# Designing a nanobody against a bacterial copper chaperone

The target is a copper chaperone from Rhodobacterales, or possibly one domain of it: MITFNVPEMNCGHCTAKIAQSVQQTDPTALLSFDLTSRQVEIDSADDGDVLLSAIKLAGFEATPA

The starting binder is a nanobody of 118 residues: EVQLVESGGGLVQPGGSLTLSCAASGSTFSNYRMAWYRQAPGKKRELVAGITTDGSARYMDSVKGRFTISRDNAKNSVYLQMNSLRAEDTAVYYCAAQSIADPTLRYWGQGTLVTVSS

Co-folded model of the target and the binder:
């Protein structure tokens, strides 16, 4: 499980875009979102660098939490 | 909504094998990504293996080559074949599901204990 801060993640459209990008990278990935803290938790066989790139490809700035 | 029930845990010697099962009910199982997690005493719950709706599987490095995840959508079940078990594989194993239609919700079983000890 790797957690990212995503300050611009504020709605269901944002979470859907992030999920789509991450799951295109790892179709087996499972995600949890917290819109209050603006955090996403990702369980994946891929490394954090790969997952961070997927969030950025969805159009969001992100930093490891 | 989906309900998950794990079974198949037990006591096994190092080098042994076990098959875990997870039966799903309450919803269309074929629409769910499935995964196995484990939690050893005093440690965080960790991903072990995941499987897509159509059966493509990925594994964490710690279990790759020893564990196999599979699914049978007709039986609403997901399985974890564990071979070459080691003491460090001792944990409560959890089945998890996440719908492809709603990536904000994750469902958990109650867990099944696997003990690998001489």

The site centers on the target loop from Asp26 to Ala29 and the strand that follows, Leu30 to Phe33. Beside them lie Gln23, on a helix, and an acidic stretch from Glu41 to Asp46. Residues are numbered sequentially along each chain, without an antibody numbering scheme.

All structures and binding outcomes here are computed predictions, and none has been measured. Each design is made from the best one so far, called the reference, and compared with it.

1. The binder's Ile51, in CDR2, only grazes the target's Thr28. True or false: I51T is predicted to bind less tightly than the reference. True, and the starting design stays. The variant cannot be placed reliably on the target, so it has no new contacts to read. With so little contact to lose, the likelier explanation is that a polar threonine supports CDR2 less well than a hydrophobic isoleucine.

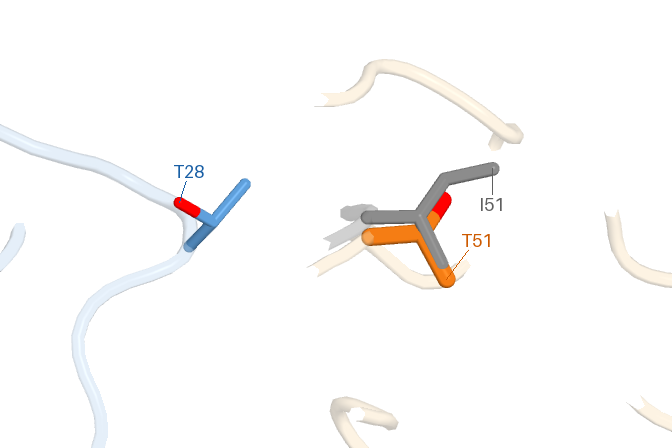
The I51T mutation, with the old side chain in gray, the new one in orange and the target's Thr28 in blue. These views use one predicted model apiece and draw its polar contacts as dashes; the description keeps to bonds found in a majority of the models.

2. I51Q replaces the same isoleucine, at the fringe of the target's Thr28, with a longer side chain. Does the nanobody bind more or less avidly? Less avidly, the prediction suggests, and the mutation is dropped. Gln51 brushes Thr28 just as isoleucine does, so the contacts do not explain the loss. Again, the position may need a hydrophobic residue for the nanobody's own packing.

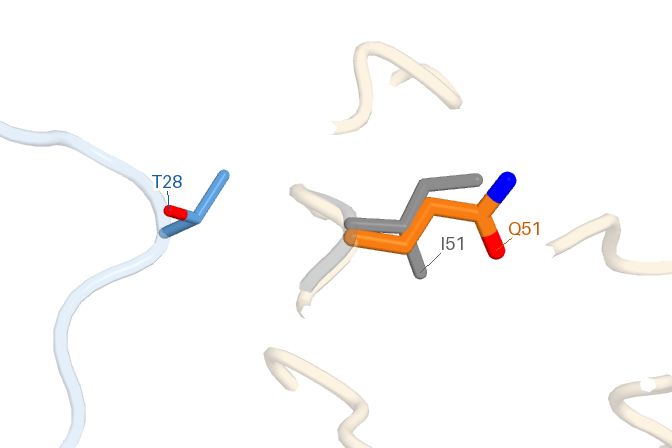
The I51Q mutation beside the target's Thr28.

3. Next door, the binder's Gly50 also makes only glancing contact with the target's Thr28. Up, down or flat: where does G50N send predicted binding? Far down, so glycine stays. No convincing bound arrangement emerges. Glycine has no side chain, and there may simply be no room here for an asparagine.

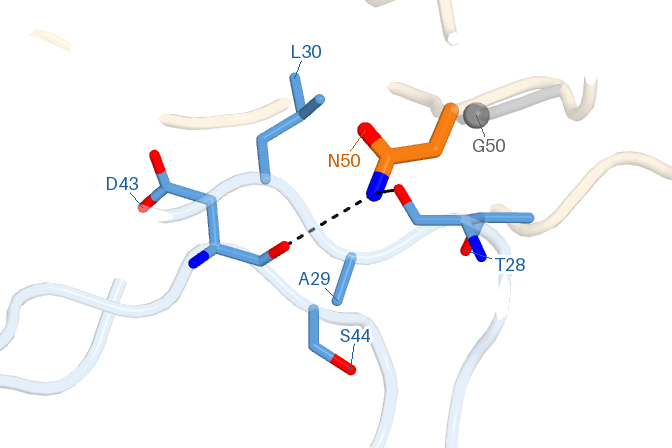
The G50N mutation with target residues Thr28, Ala29, Leu30, Asp43 and Ser44.

4. This design pairs S56I with R106K. Ser56, in CDR2, skims the target's Thr28. Arg106, in CDR3, rests against the target's Leu30, hydrogen-bonds to Ser32 and the Leu31 backbone, and forms a salt bridge with Asp43. True or false: the pair weakens predicted binding. False; it binds more tightly in the model and becomes the reference. Ile56 still only skims Thr28, while Lys106 gives up the backbone bond and keeps the rest. Elsewhere in CDR3, Gln98 gains packing against the target's Leu31, and Pro103 against Phe33. The slimmer lysine may let the loop settle while preserving its charge, but neither mutation can be credited alone.

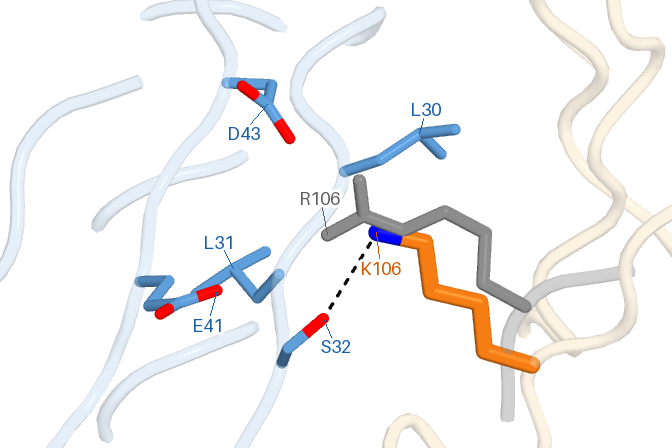
The R106K mutation with target residues Leu30, Leu31, Ser32, Glu41 and Asp43.

5. The binder's Ile51 scarcely reaches the target's Thr28, and Thr104 in CDR3 is similarly marginal to the target's Thr15 and Phe33. After I51V and T104V, is binding more or less avid? Apparently neither; predicted binding looks unchanged, and the reference stands. Val51 grazes Thr28, Val104 grazes Leu31, Ser32 and Phe33, and the binder's Pro103 loses its packing against Phe33. Tolerance of valine fits a hydrophobic preference at position 51, though the mutations could be offsetting each other.

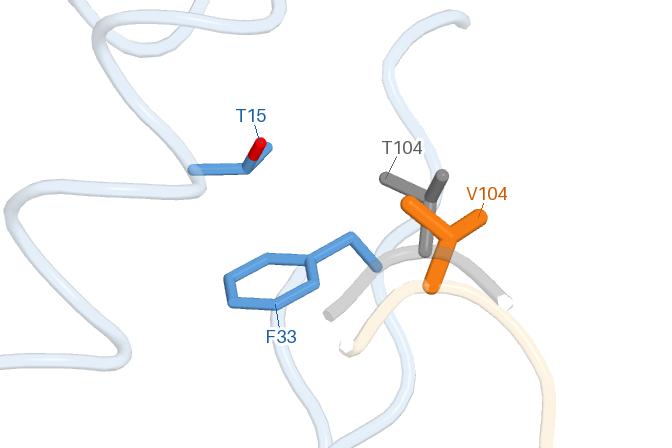
The T104V mutation with the target's Thr15 and Phe33.

6. I51H and R58N come together in CDR2. Ile51 hardly meets the target, whereas Arg58 lies against the target's Asp26, Thr28 and Ala45 and forms salt bridges with Asp26 and Asp46. Is predicted binding up, down or flat? Sharply down, and neither mutation is kept. The modelled complex is too uncertain to inspect. Neutral asparagine cannot make those salt bridges, which is a plausible cost, but histidine at position 51 may contribute too.

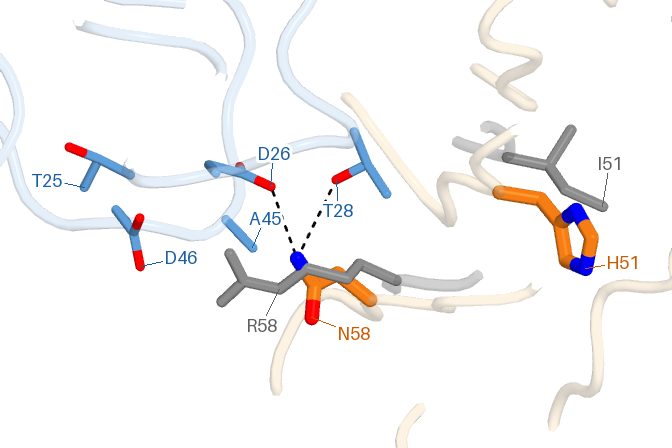
The R58N and I51H mutations with target residues Thr25, Asp26, Thr28, Ala45 and Asp46.

7. Arg33, in CDR1, presses against the target's Gln23 and Leu30 and hydrogen-bonds to Gln23 and the Pro27 backbone. The binder's Lys106 engages Leu30, Ser32 and Asp43 on the target. True or false: R33Y with K106L is predicted to bind less tightly than the reference. True, by a wide margin, and the pair is discarded. No dependable binding position is found. Removing positive charges near an acidic surface probably hurts, as might the bulky tyrosine ring, but the effects cannot be separated.

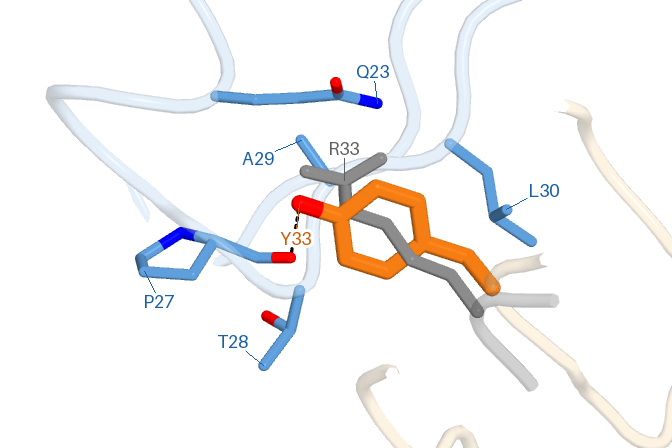
The R33Y mutation with target residues Gln23, Pro27, Thr28, Ala29 and Leu30.

8. Ala35, in CDR1, sets its methyl group against the target's Leu30. After A35L, does the nanobody bind more or less avidly? Far less avidly, according to the prediction, so alanine remains. The variant has no well-defined place on the target. Leucine against leucine sounds attractive, but if alanine already fills the space, extra bulk would push the surfaces apart.

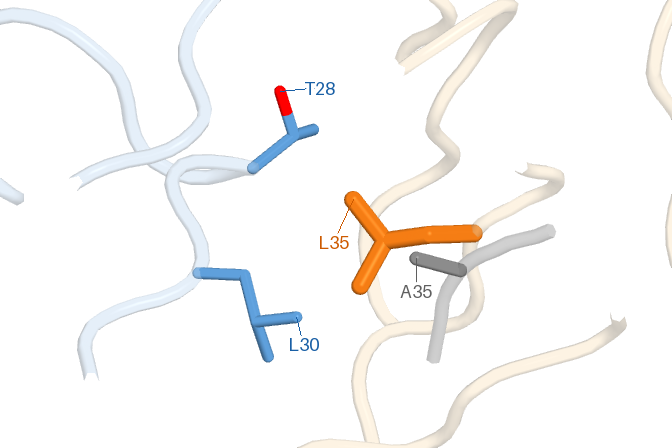
The A35L mutation with the target's Thr28 and Leu30.

9. Thr52, in CDR2, sits against the target's Pro27 and Thr28. Up, down or flat: what does T52L do to predicted binding? Down, steeply, and the reference is unchanged. Leu52 still meets Pro27 and Thr28, so the contacts alone do not account for the drop. A larger, nonpolar side chain may fit awkwardly against this loop.

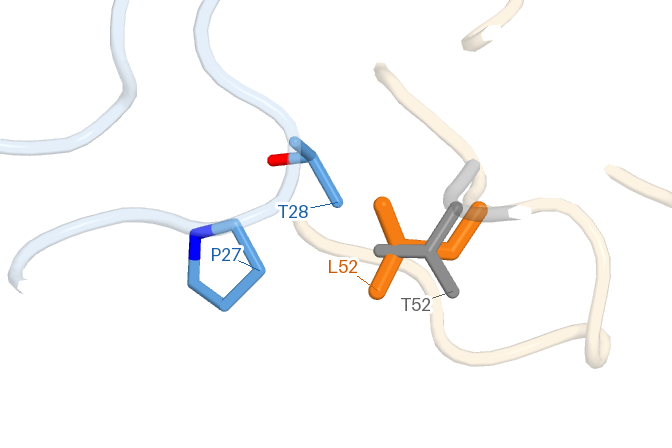
The T52L mutation with the target's Pro27 and Thr28.

10. T52S takes a methyl group off the same threonine facing the target's Pro27 and Thr28. True or false: this variant is expected to bind less tightly than the reference. False; predicted binding is tighter, and T52S joins S56I and R106K in the new reference. Ser52 packs only against Pro27, which the binder's Ile56 now reaches as well. The CDR3 packing gained in design 4 disappears. Taken with the leucine result, this suggests that a small residue lets CDR2 sit more snugly around the proline.

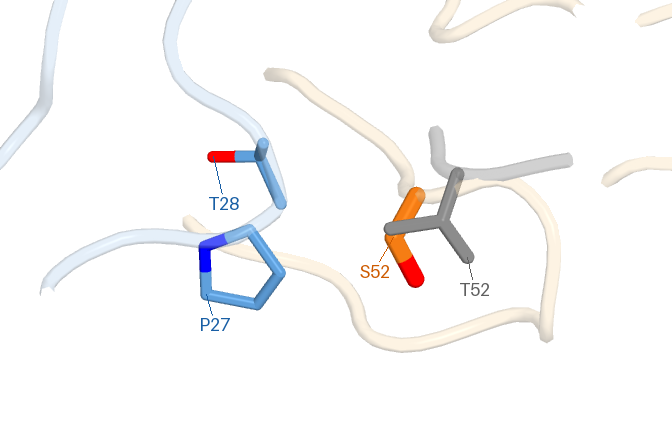
The T52S mutation with the target's Pro27 and Thr28.

11. Tyr59, in CDR2, makes only faint contact with the target's Ala45. After Y59F, is binding more or less avid? Neither, it seems; the prediction is about the same, and tyrosine is retained. Phe59 touches Ala45 just as lightly, so the hydroxyl group probably adds little to the interface.

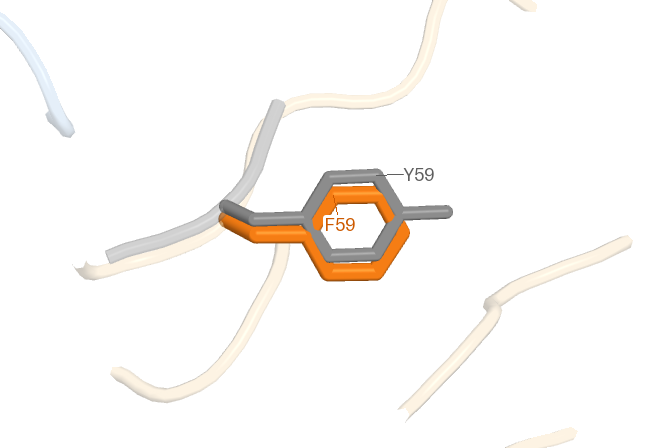
The Y59F mutation, with no target residue near enough to draw.

12. In the current reference, the binder's Lys106 leans on the target's Leu30, hydrogen-bonds to Ser32 and forms salt bridges with Glu41 and Asp43. Does K106I leave predicted binding up, down or flat? Down, so lysine stays. Ile106 preserves the Leu30 packing but none of the polar interactions. Hydrophobic contact alone seems a poor substitute for a charged tip beside these acidic residues.

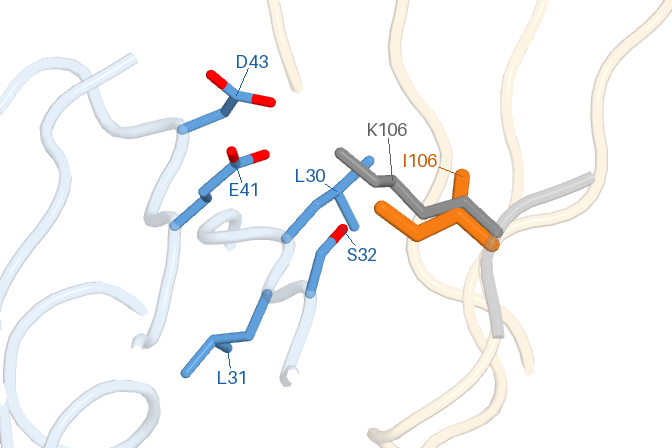
The K106I mutation with target residues Leu30, Leu31, Ser32, Glu41 and Asp43.

13. Q98L and T104V both alter CDR3. Gln98 lies against the target's Leu30 and hydrogen-bonds to the Leu31 backbone, while Thr104 just brushes the target's Thr15 and Phe33. True or false: the pair binds less tightly in the model. True, much less tightly, and it is set aside. The predicted placement is too doubtful to give contacts. Suspicion falls on Q98L, since a leucine side chain cannot hydrogen-bond and T104V appears tolerated in design 5, but neither mutation is tested alone.

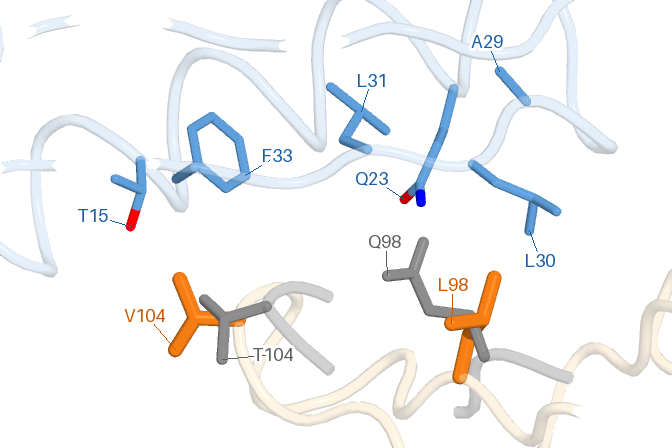
The Q98L and T104V mutations with target residues Thr15, Gln23, Ala29, Leu30, Leu31 and Phe33.

14. The binder's Arg33 contacts the target's Gln23, Leu30 and Pro27 backbone. After R33K, does the nanobody bind more or less avidly? Apparently neither; computed binding is roughly equal, and the reference keeps arginine. Lys33 holds the Gln23 hydrogen bond and the packing with Gln23 and Leu30, adds Thr28, and moves the backbone bond to Ala29. The binder's Pro103 regains the target's Phe33, while Lys106 loses its Leu30 packing and Asp43 salt bridge. These gains and losses may cancel.

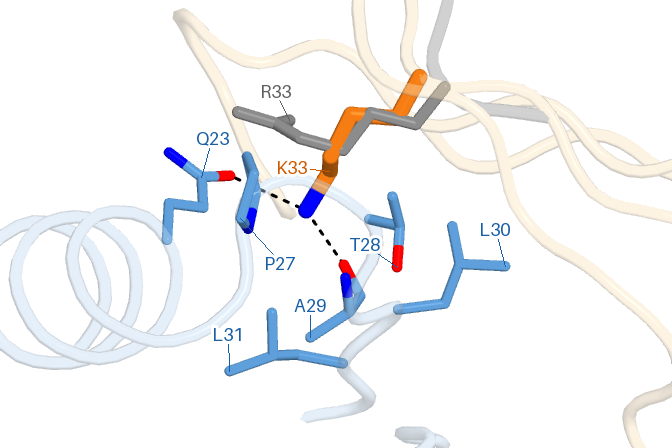
The R33K mutation with the target's Gln23 and Pro27 through Leu31.

15. R33Q puts a neutral amide where that arginine meets the target's Gln23, Pro27 and Leu30. Up, down or flat for predicted binding? Down, and arginine stays. Gln33 packs against Gln23 and hydrogen-bonds to it and to the Pro27 and Ala29 backbones, but lets go of Leu30. The binder's Pro103 and Lys106 change as in design 14, and Gln98 regains packing with the target's Leu31. Since lysine is tolerated, the likely cost is the missing charge, the missing Leu30 contact, or both.

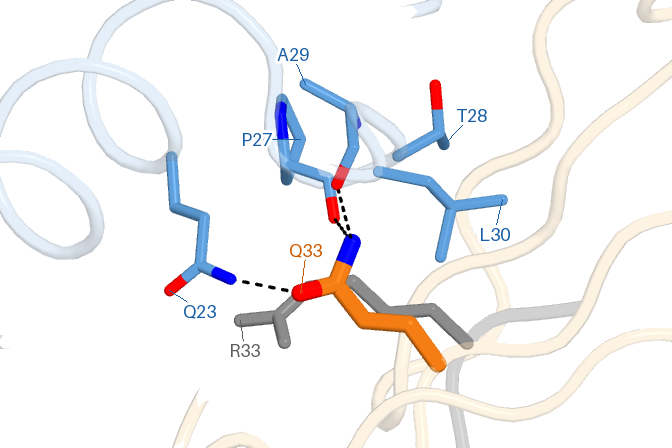
The R33Q mutation with the target's Gln23 and Pro27 through Leu30.

16. The binder's Arg58 now rests on the target's Asp26 and Thr28, with salt bridges to Asp26 and Asp46. True or false: R58K is predicted to bind less tightly than the reference. False; modelled binding is tighter, and the mutation is carried forward. Lys58 makes the same contacts, so they do not explain the gain. Perhaps its compact charged tip fits more easily between the aspartates.

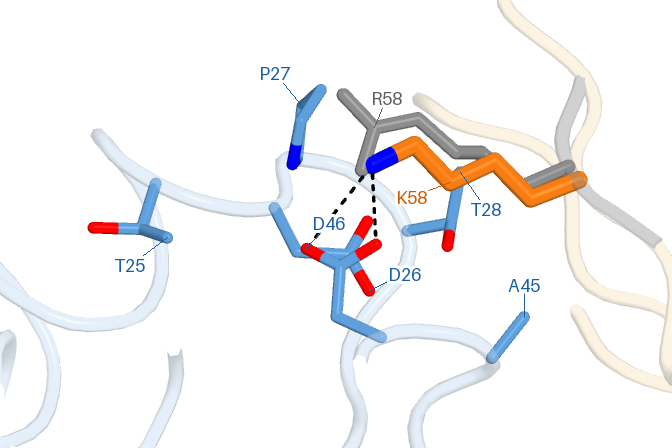
The R58K mutation with the target's Thr25 through Thr28, Ala45 and Asp46.

The best design overall carries T52S, S56I, R58K and R106K. It is predicted to bind far better than the starting nanobody, with a confidently modelled interface.

Its sequence is: EVQLVESGGGLVQPGGSLTLSCAASGSTFSNYRMAWYRQAPGKKRELVAGISTDGIAKYMDSVKGRFTISRDNAKNSVYLQMNSLRAEDTAVYYCAAQSIADPTLKYWGQGTLVTVSS

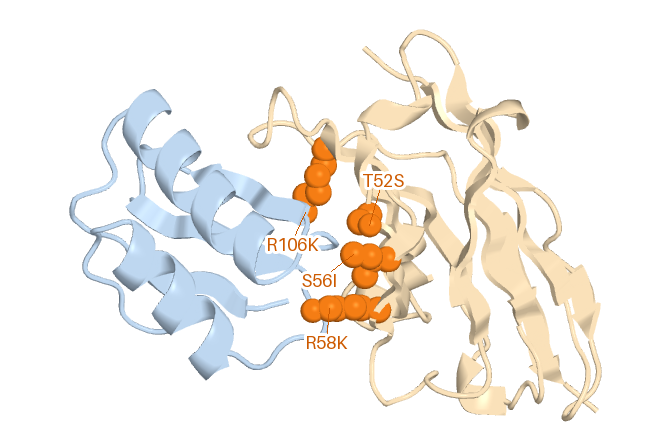
The final complex, with the target in pale blue, the binder in pale orange and the side chains that differ from the start as orange spheres.

So what does this target want from a binder? The predictions favor close packing around its Leu30, supplied by the binder's Arg33, Ala35, Tyr37, Gln98 and Lys106. Several of these also make hydrogen bonds: Arg33 to the target's Gln23 and Pro27 backbone, Tyr37 to Asp43, Gln98 to the Leu31 backbone, and Lys106 to Ser32. The binder's Leu47, Met60 and Pro103 extend the packing, although, like Tyr37, they are untested by mutation.

The predictions also favor long, positively charged side chains at binder positions 33, 58 and 106. Arginine and lysine serve about equally at 33. Lysine is preferred at 58, facing the target's Asp26 and Asp46, and suits 106, facing Asp43, though its advantage over arginine there is not isolated. Other binder positions do best when small: alanine at 35, glycine at 50 and serine at 52, which shares the target's Pro27 with the binder's Ile56.

The changes to avoid, on this computed evidence, are added bulk at 35, 50 or 52, polar residues at 51, neutral replacements for the positive charges, and probably loss of the amide at 98.